The target was cytochrome c from Roseobacteraceae, possibly a single domain of it.

Target sequence: MAVSQDTAWDGHVLRRVAAMNDARVVMGRLHDMAGTNAIFHRDRARLDRKALIKFSKSLPRLFRKERMDLHSRAKPGVWENRKMFRVRARIALAAARGINPRSPETLRATLPDMLQACLDCHKQFRAPP

Starting binder sequence: MSRKEELKEIAKKFKEQGISKEEAYKELMMILGPELLNVIFVDNNDEDVDDYEKDIEEVLKDY

Backbone model:
């Protein structure tokens, strides 16, 4: 790979950041559909829930290798406290499965658990800015 | 009126409506949703997720 050393990404770190960016987009779309900011599309909400389930399932594998570079904000605890990291990933998966995409109201009632799961994992395992 | 003061007024209305503290917490998270998503997922954000959670907890401390 002919990339400058100043901009080089570790492949594992790149995949983690890309997955988080994708999750941000999906979460934002669900949030907007749960309120008055966007037209509610049930099929889109169902697909977005599915994407979050897939994302949550992937977390242990995405973070399996202890790979870090300047782009990574992962704390060493991801690997040193691997049992708790897996617990946080399972909670995120359960929260994603609990998202009810049938209507704006059911979406609004169930999305906060997913927000909390995202927040709790990052509180424990992501370095502050 | 500051954002924290606005959230306290909203929480006061929730309490008058009989909404539980847990449901009030969830609704405040949804109101702050865009800011929370940015702090959680955007790498170049200077804010800390702990600050947002502490603000909600303070708003609800007398709930």

All structures and binding effects described here were predicted by computation, and none was measured.

The first design made the substitutions L36->M and D48->A in the starting binder, the initial parent. L36, in the binder's second helix, had grazed target L119, and the loop residue D48 had grazed target P128. The pair read as a probable loss in predicted affinity. M36 came no closer to engaging L119, A48 had no lasting contact, and binder L37 slipped off target R24. The parent was kept.

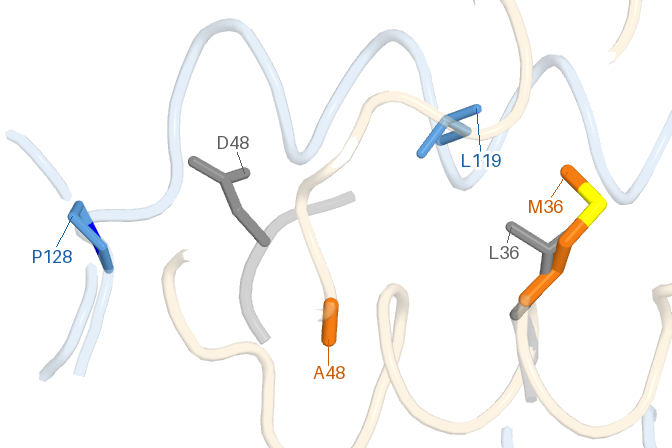
L36->M and D48->A near target L119 and P128, with old side chains in gray, new ones in orange and target residues in blue. Each close-up shows one of several predicted models, with close polar atoms joined by dashes; the discussion ignores those that don't recur across predictions.

The second design combined F41->T with D48->G. F41, at the end of the second helix, had nestled among target M20, A23, R24, M27 and C118. The binder carrying both underperformed the parent in predicted binding and was dropped. T41 hydrogen-bonded to R24 and, through the backbone, to target R126, but left the rest of the pocket, while G48 held no contact. Polar bonds probably could not replace a buried aromatic ring, though the glycine may also have cost something.

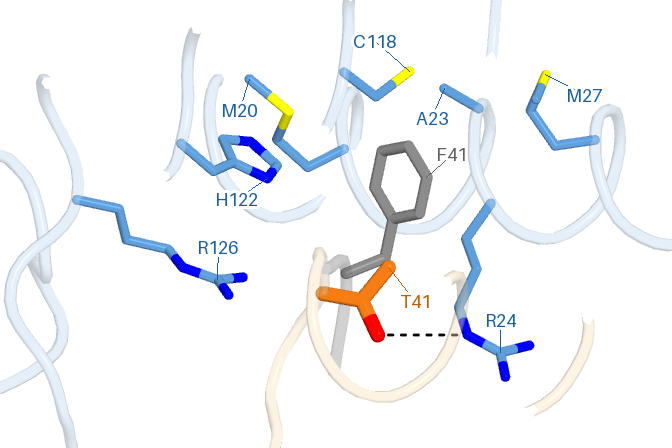
F41->T with target M20, A23, R24, M27, C118, H122 and R126.

Next came I40->M alone. I40 had rested against target C118, L119 and H122, with backbone hydrogen bonds to H122 and R126. This substitution had a neutral influence on modelled binding, and the parent stayed. M40 covered the same residues but lost the bond to H122. Binder D43 gained a salt bridge with target R73, while binder L37 and N38 let go of target R24. The site apparently accepted either hydrophobic shape.

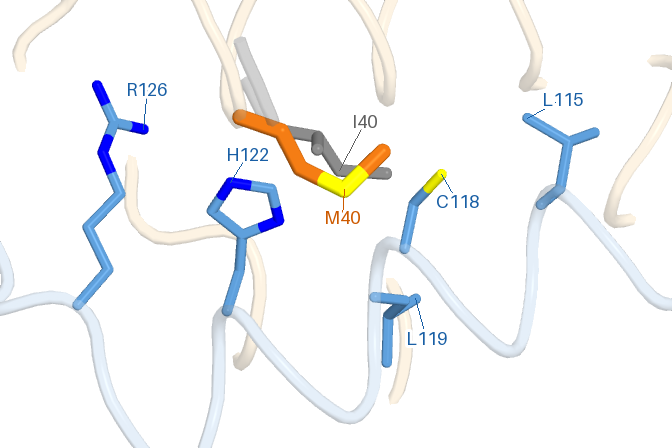
I40->M with target L115, C118, L119, H122 and R126.

The fourth design paired M30->G with F41->Y. Binder M30, in the second helix, had lain against target H31, R108, L111 and P112, with a backbone hydrogen bond to H31, and F41 had filled the pocket around target M20 and C118. The pair was expected to lower affinity sharply and was discarded. The binder could not be placed reliably on the target. Glycine removes a side chain and destabilizes helices, and tyrosine brings a hydroxyl to a largely nonpolar site, so either could have been responsible.

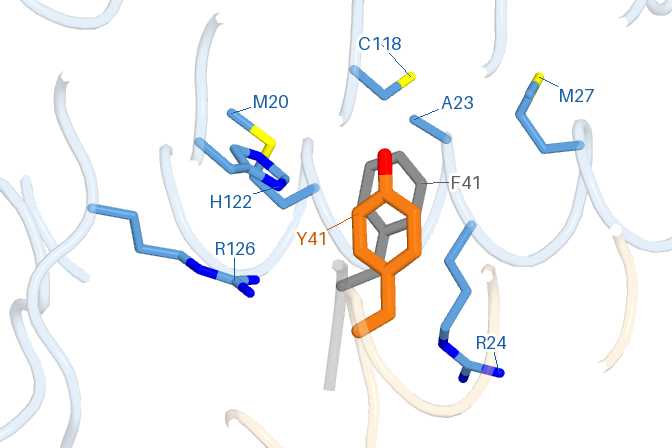
F41->Y with target M20, A23, R24, M27, C118, H122 and R126.

G33->T altered a second-helix glycine that had only brushed target H31. The computed call was worse, so the parent stayed. T33 reached target H31 and L115, but binder L37 lost R24 and L115, and binder N38 lost its hydrogen bond to R24. The branched side chain may have crowded its neighbors out of position.

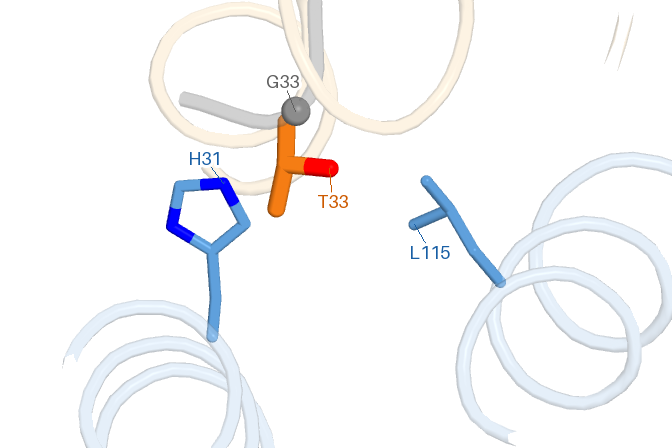
G33->T beside target H31 and L115.

V39->A shortened a second-helix residue whose only contact had been a backbone hydrogen bond to target R126. This read as a probable gain in predicted affinity, and the design became the parent. A39 kept the same bond, so the contacts did not explain the gain. Alanine suits a helix better than valine does and may have steadied this turn.

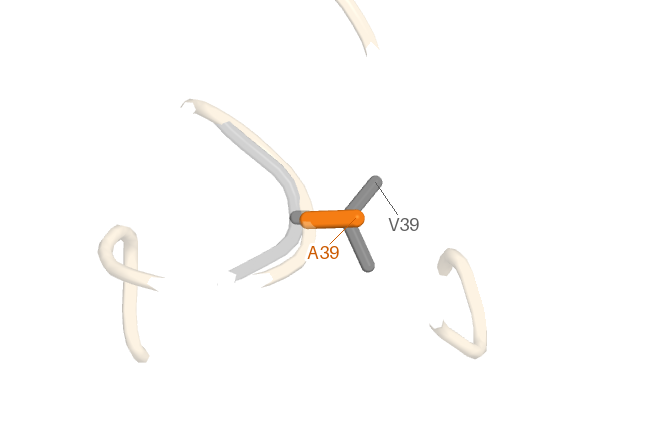
V39->A, with no target residue near enough to be drawn.

The seventh design brought together E27->R, L36->A and F41->Y. Binder E27, in the second helix, had formed a salt bridge with target R108, L36 had skimmed target L119, and F41 had sat among target M20, A23, R24 and C118. This binder fell far short of the parent in predicted binding and was set aside. No trustworthy arrangement of the complex emerged. A positive charge facing R108, less nonpolar surface and a hydroxyl in the pocket were all plausible causes.

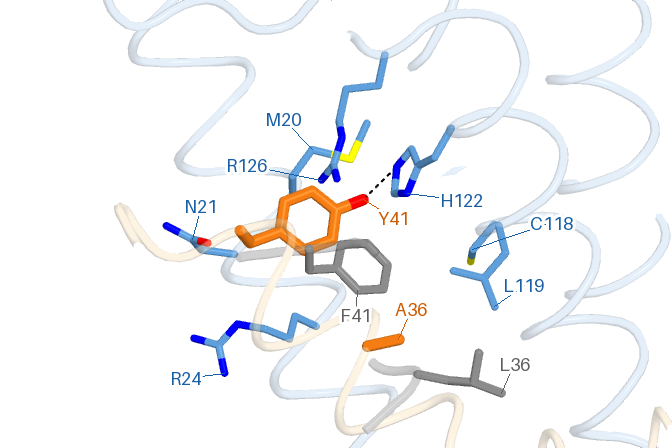
F41->Y and L36->A with target M20, N21, R24, C118, L119, H122 and R126.

L37->M and N38->D changed adjacent residues of the second helix. In the parent, L37 had touched target M27 and L115, and N38 had hydrogen-bonded to target R24. Together the substitutions favored binding in the model, and both were carried forward. M37 spread across target R24, M27, G28, H31 and L115, D38 formed a salt bridge with R24, and binder L36 settled against target L119. The flexible methionine and the complementary charge could each have helped.

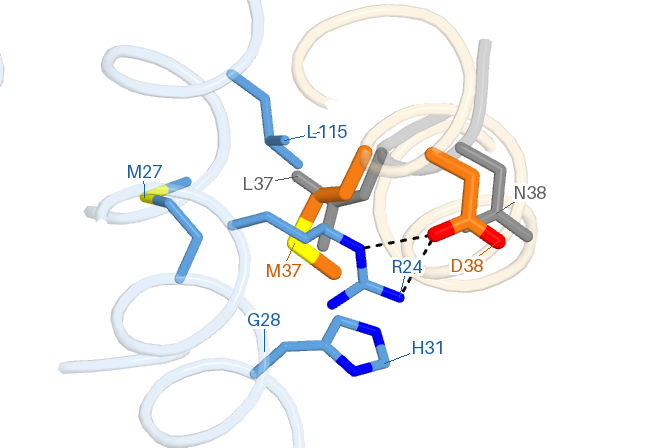
L37->M and N38->D with target R24, M27, G28, H31 and L115.

The ninth design carried M29->I and M30->V. Binder M29, also in the second helix, had leaned on target L115 and Q116, and M30 on target H31, R108, L111 and P112. The pair was expected to lower affinity and was not kept. I29 traded Q116 for P112, and V30 retained its backbone bond to H31 but no longer nestled against H31 or L111. Short, beta-branched side chains probably lacked the reach of methionine, and they are also less comfortable in a helix.

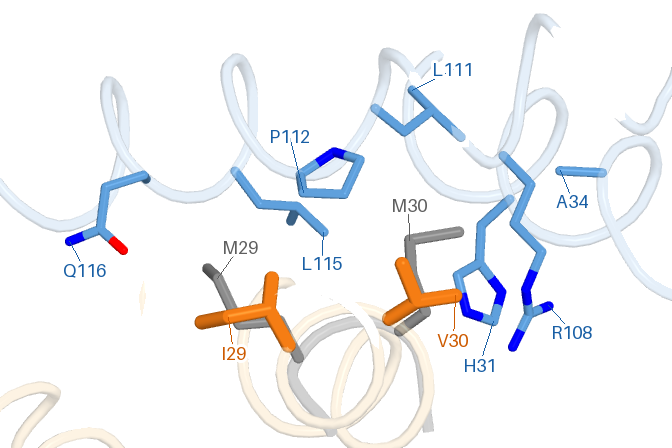
M30->V and M29->I with target H31, A34, R108, L111, P112, L115 and Q116.

M29->R was then tried with E47->R. M29 had covered target L115 and Q116, while the loop residue E47 had been at the edge of target P129. The predicted verdict was worse, leaving the parent in place. R29 left L115 for Q116 and L119, bringing its charge close to target K123, and R47 remained peripheral. Binder Y25 lost its hydrogen bond to Q116, and binder M37 lost L115. Charge repulsion and poorer coverage of L115 were likely contributors.

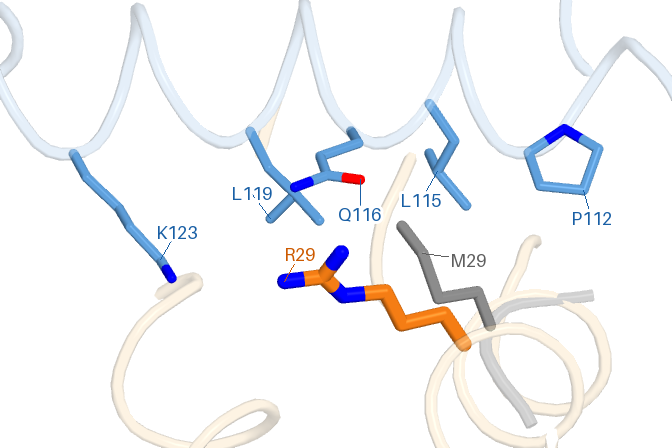
M29->R with target P112, L115, Q116, L119 and K123.

The eleventh design combined G33->A, E35->G and I40->M, all in the second helix. G33 had been in faint contact with target H31, E35 had made no persistent contact, and I40 had lain against target C118, L119 and H122. The set read as a probable gain in computed affinity and became the parent. A33 met target H31 and L115, binder G35 stayed clear of the target, and M40 preserved the isoleucine's contacts. Binder F41 gained target H122 but lost M27. A methyl group at 33 may have filled a gap too tight for threonine. However, only I40->M had been tried alone, with a neutral result in an earlier parent, so the credit could not be assigned.

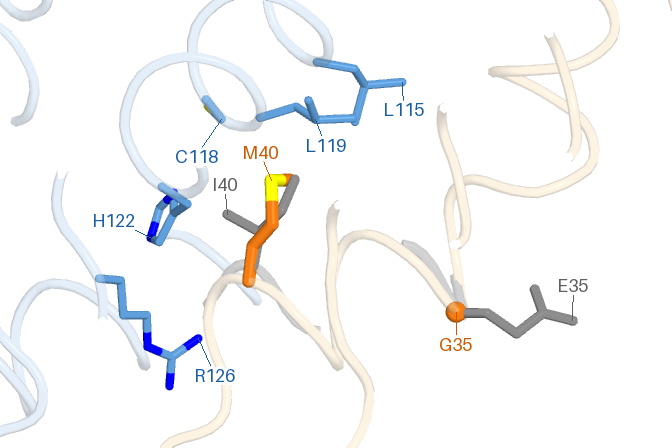
I40->M and E35->G with target L115, C118, L119, H122 and R126.

F41->Y was next made by itself. The phenylalanine had been enclosed by target M20, A23, R24, C118 and H122. The binder carrying tyrosine trailed the parent in predicted binding and was dropped. Y41 lay against target N21 and R24 instead, with a backbone hydrogen bond to R126. The pocket seemingly had no place for the hydroxyl, which displaced the ring. This was consistent with the earlier losses involving Y41, although those were larger and included other substitutions.

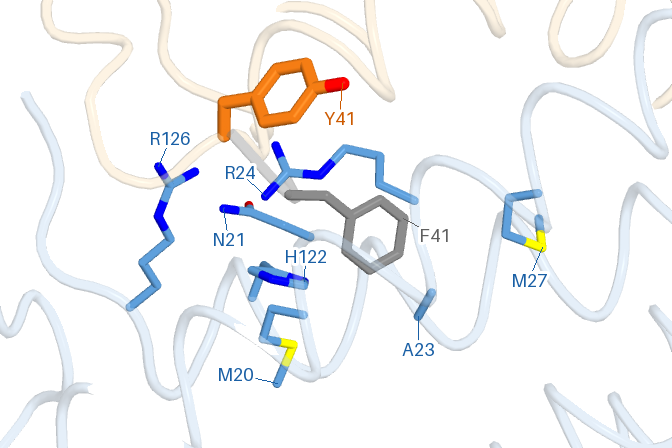
F41->Y with target M20, N21, A23, R24, M27, H122 and R126.

The thirteenth design paired M29->L with D46->T. M29 had touched target P112, L115 and Q116, and D46, in the loop, had just reached target P129. The substitutions had no appreciable influence on predicted binding, and the parent was retained. L29 reproduced the methionine's contacts, and T46 stayed marginal. Leucine, nonpolar and well suited to a helix, appeared to be an adequate stand-in at 29.

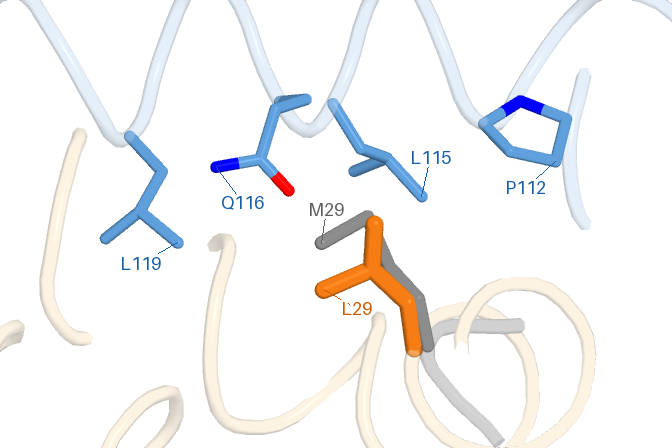
M29->L with target P112, L115, Q116 and L119.

A39->Y and D48->L followed. A39 had contributed a backbone hydrogen bond to target R126, and D48 had lightly touched target P128 and P129. The pair was expected to reduce affinity greatly and was discarded. Y39 kept the bond without adding contacts, and L48 found no stable partner. Binder M29 lost target P112, and the loop residues D43 and N45 lost target V17 and R73, respectively. Bulk at 39 or the loss of the aspartate may have disturbed the loop.

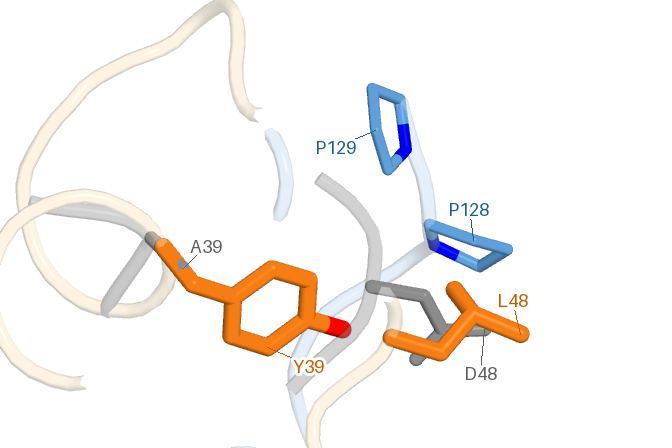
A39->Y and D48->L near target P128 and P129.

The fifteenth design put in M30->Y and M37->F. M30 had spanned target H31, R108, L111 and P112, and M37 had spanned target R24, M27, G28, H31 and L115. The computed call was far worse, and the parent stayed. Y30 reached target A34 and hydrogen-bonded to the backbone of target H31 and G35, but abandoned L111 and P112. F37 lost R24, and binder M40 lost its backbone bond to target H122. Rigid rings probably followed this surface less well than methionines did.

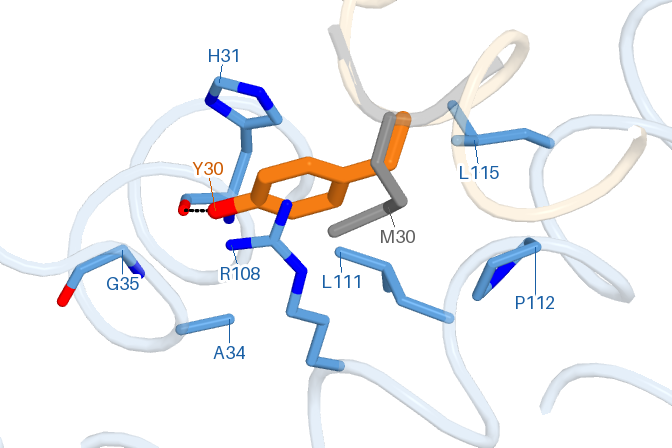
M30->Y with target H31, A34, G35, R108, L111, P112 and L115.

E27->R was then combined with D48->E. Binder E27 had paired with target R108, and D48 had hovered beside target P128 and P129. This read as a probable loss in modelled affinity, and neither substitution was kept. R27 made no lasting contact, whereas the longer E48 settled against both prolines. Losing the salt bridge to R108 was the likelier cause, though it was not isolated.

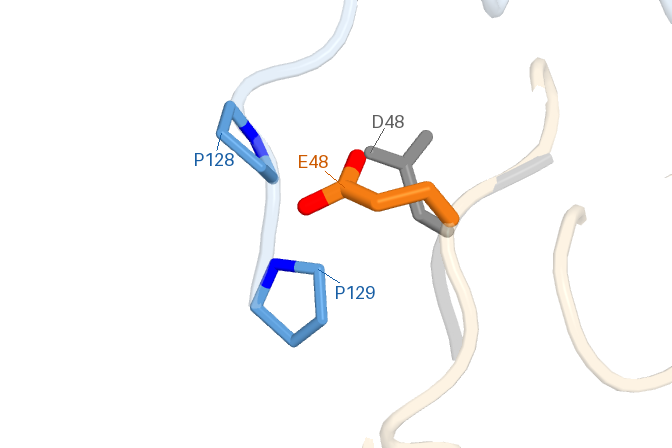
D48->E beside target P128 and P129.

The seventeenth design carried A33->S and A39->V. A33 had fitted against target H31 and L115, and A39 had bonded to target R126 through the backbone. This binder badly underperformed the parent in predicted binding and was set aside. Its position on the target was too uncertain to give contacts. Valine reversed an earlier favorable substitution, and serine put a hydroxyl next to a leucine, so both may have contributed.

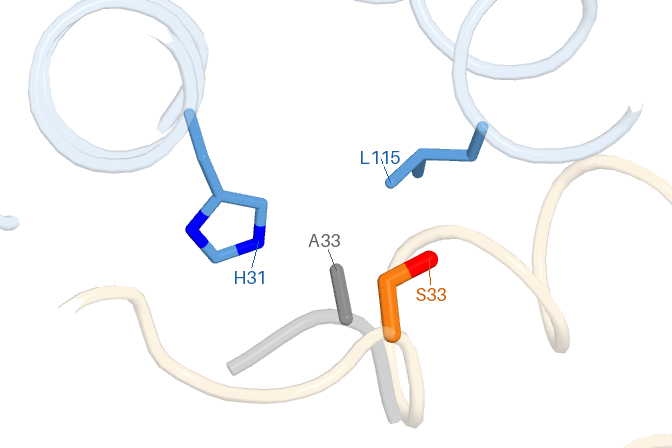
A33->S, laid onto the parent's pose, with target H31 and L115.

V42->T and D50->A came next. V42, at the start of the loop, had made a backbone hydrogen bond to target R126, and D50, in the third helix, had only grazed target K123. The substitutions favored predicted binding, and the design became the parent. T42 kept the bond and also met target R24, while A50 rested against K123. Binder D43 formed salt bridges with target R73 and R126, and F41 regained target M27, although a few contacts elsewhere were lost. A better-seated loop may have explained the gain, but neither substitution was tested alone.

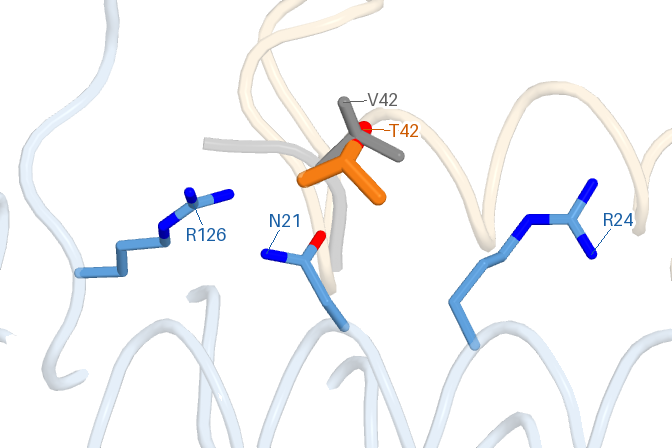
V42->T with target N21, R24 and R126.

The nineteenth design combined M29->I, M40->I and T42->G. M29 had touched target L115 and Q116, M40 had touched target C118, L119 and H122, and T42 had met target R24 and R126. The set was expected to lower affinity steeply, and the parent was kept. I29 again exchanged Q116 for P112, I40 held the same contacts as methionine, and G42 lost R24. Binder A33, F41 and D43 lost target L115, H122 and R73, respectively. Since isoleucine and methionine had earlier been interchangeable at 40, branching at 29 and a looser loop at 42 were the stronger suspects.

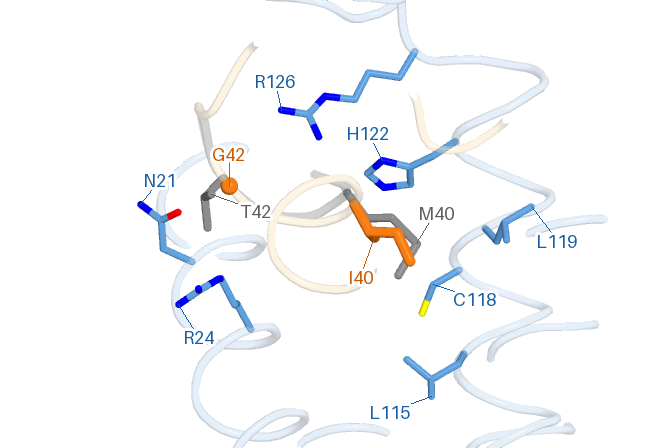
M40->I and T42->G with target N21, R24, L115, C118, L119, H122 and R126.

The best design overall was the eighteenth, which carried G33->A, E35->G, L37->M, N38->D, V39->A, I40->M, V42->T and D50->A. It was predicted to bind far better than the starting binder, with a confidently modelled interface.

Final binder sequence: MSRKEELKEIAKKFKEQGISKEEAYKELMMILAPGLMDAMFTDNNDEDVADYEKDIEEVLKDY

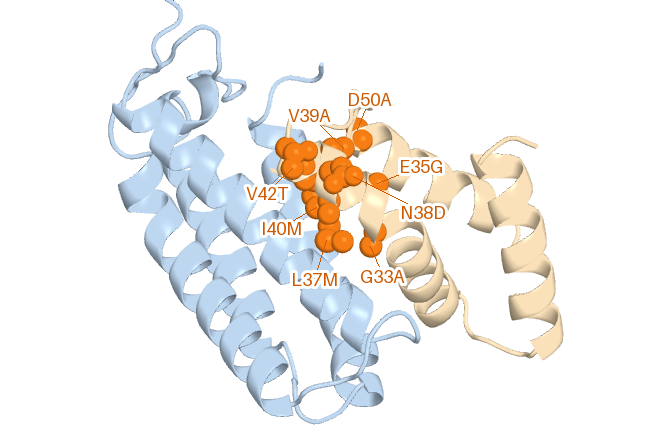
The whole final complex, with the target in pale blue, the binder in pale orange and side chains that differ from the start as orange spheres.

For this target, the predictions favored a second helix with a closely fitted nonpolar face. Binder position 41 wanted phenylalanine in the pocket around target M20, A23, M27 and C118. Flexible methionines suited positions 30 and 37, near target H31, L111 and L115. Position 29 accepted methionine or leucine, and position 40 methionine or isoleucine. Small alanines were preferred at 33, against target H31 and L115, and at 39, where the backbone bonded to target R126.

Around that face, the favored design met the target's positive charges with acids: binder E27 with R108, D38 with R24, D43 with R73 and R126, and E53 with K123. It also had threonine at 42 and alanine at 50. The predictions argued against tyrosine at 41 and threonine at 33, each of which was tested alone. With less certainty, because they came in combinations, they disfavored threonine at 41, arginine at 27 or 29, beta-branching at 29 or 30, aromatic rings at 30, 37 or 39, serine at 33, glycine at 30 or 42, and replacing D48.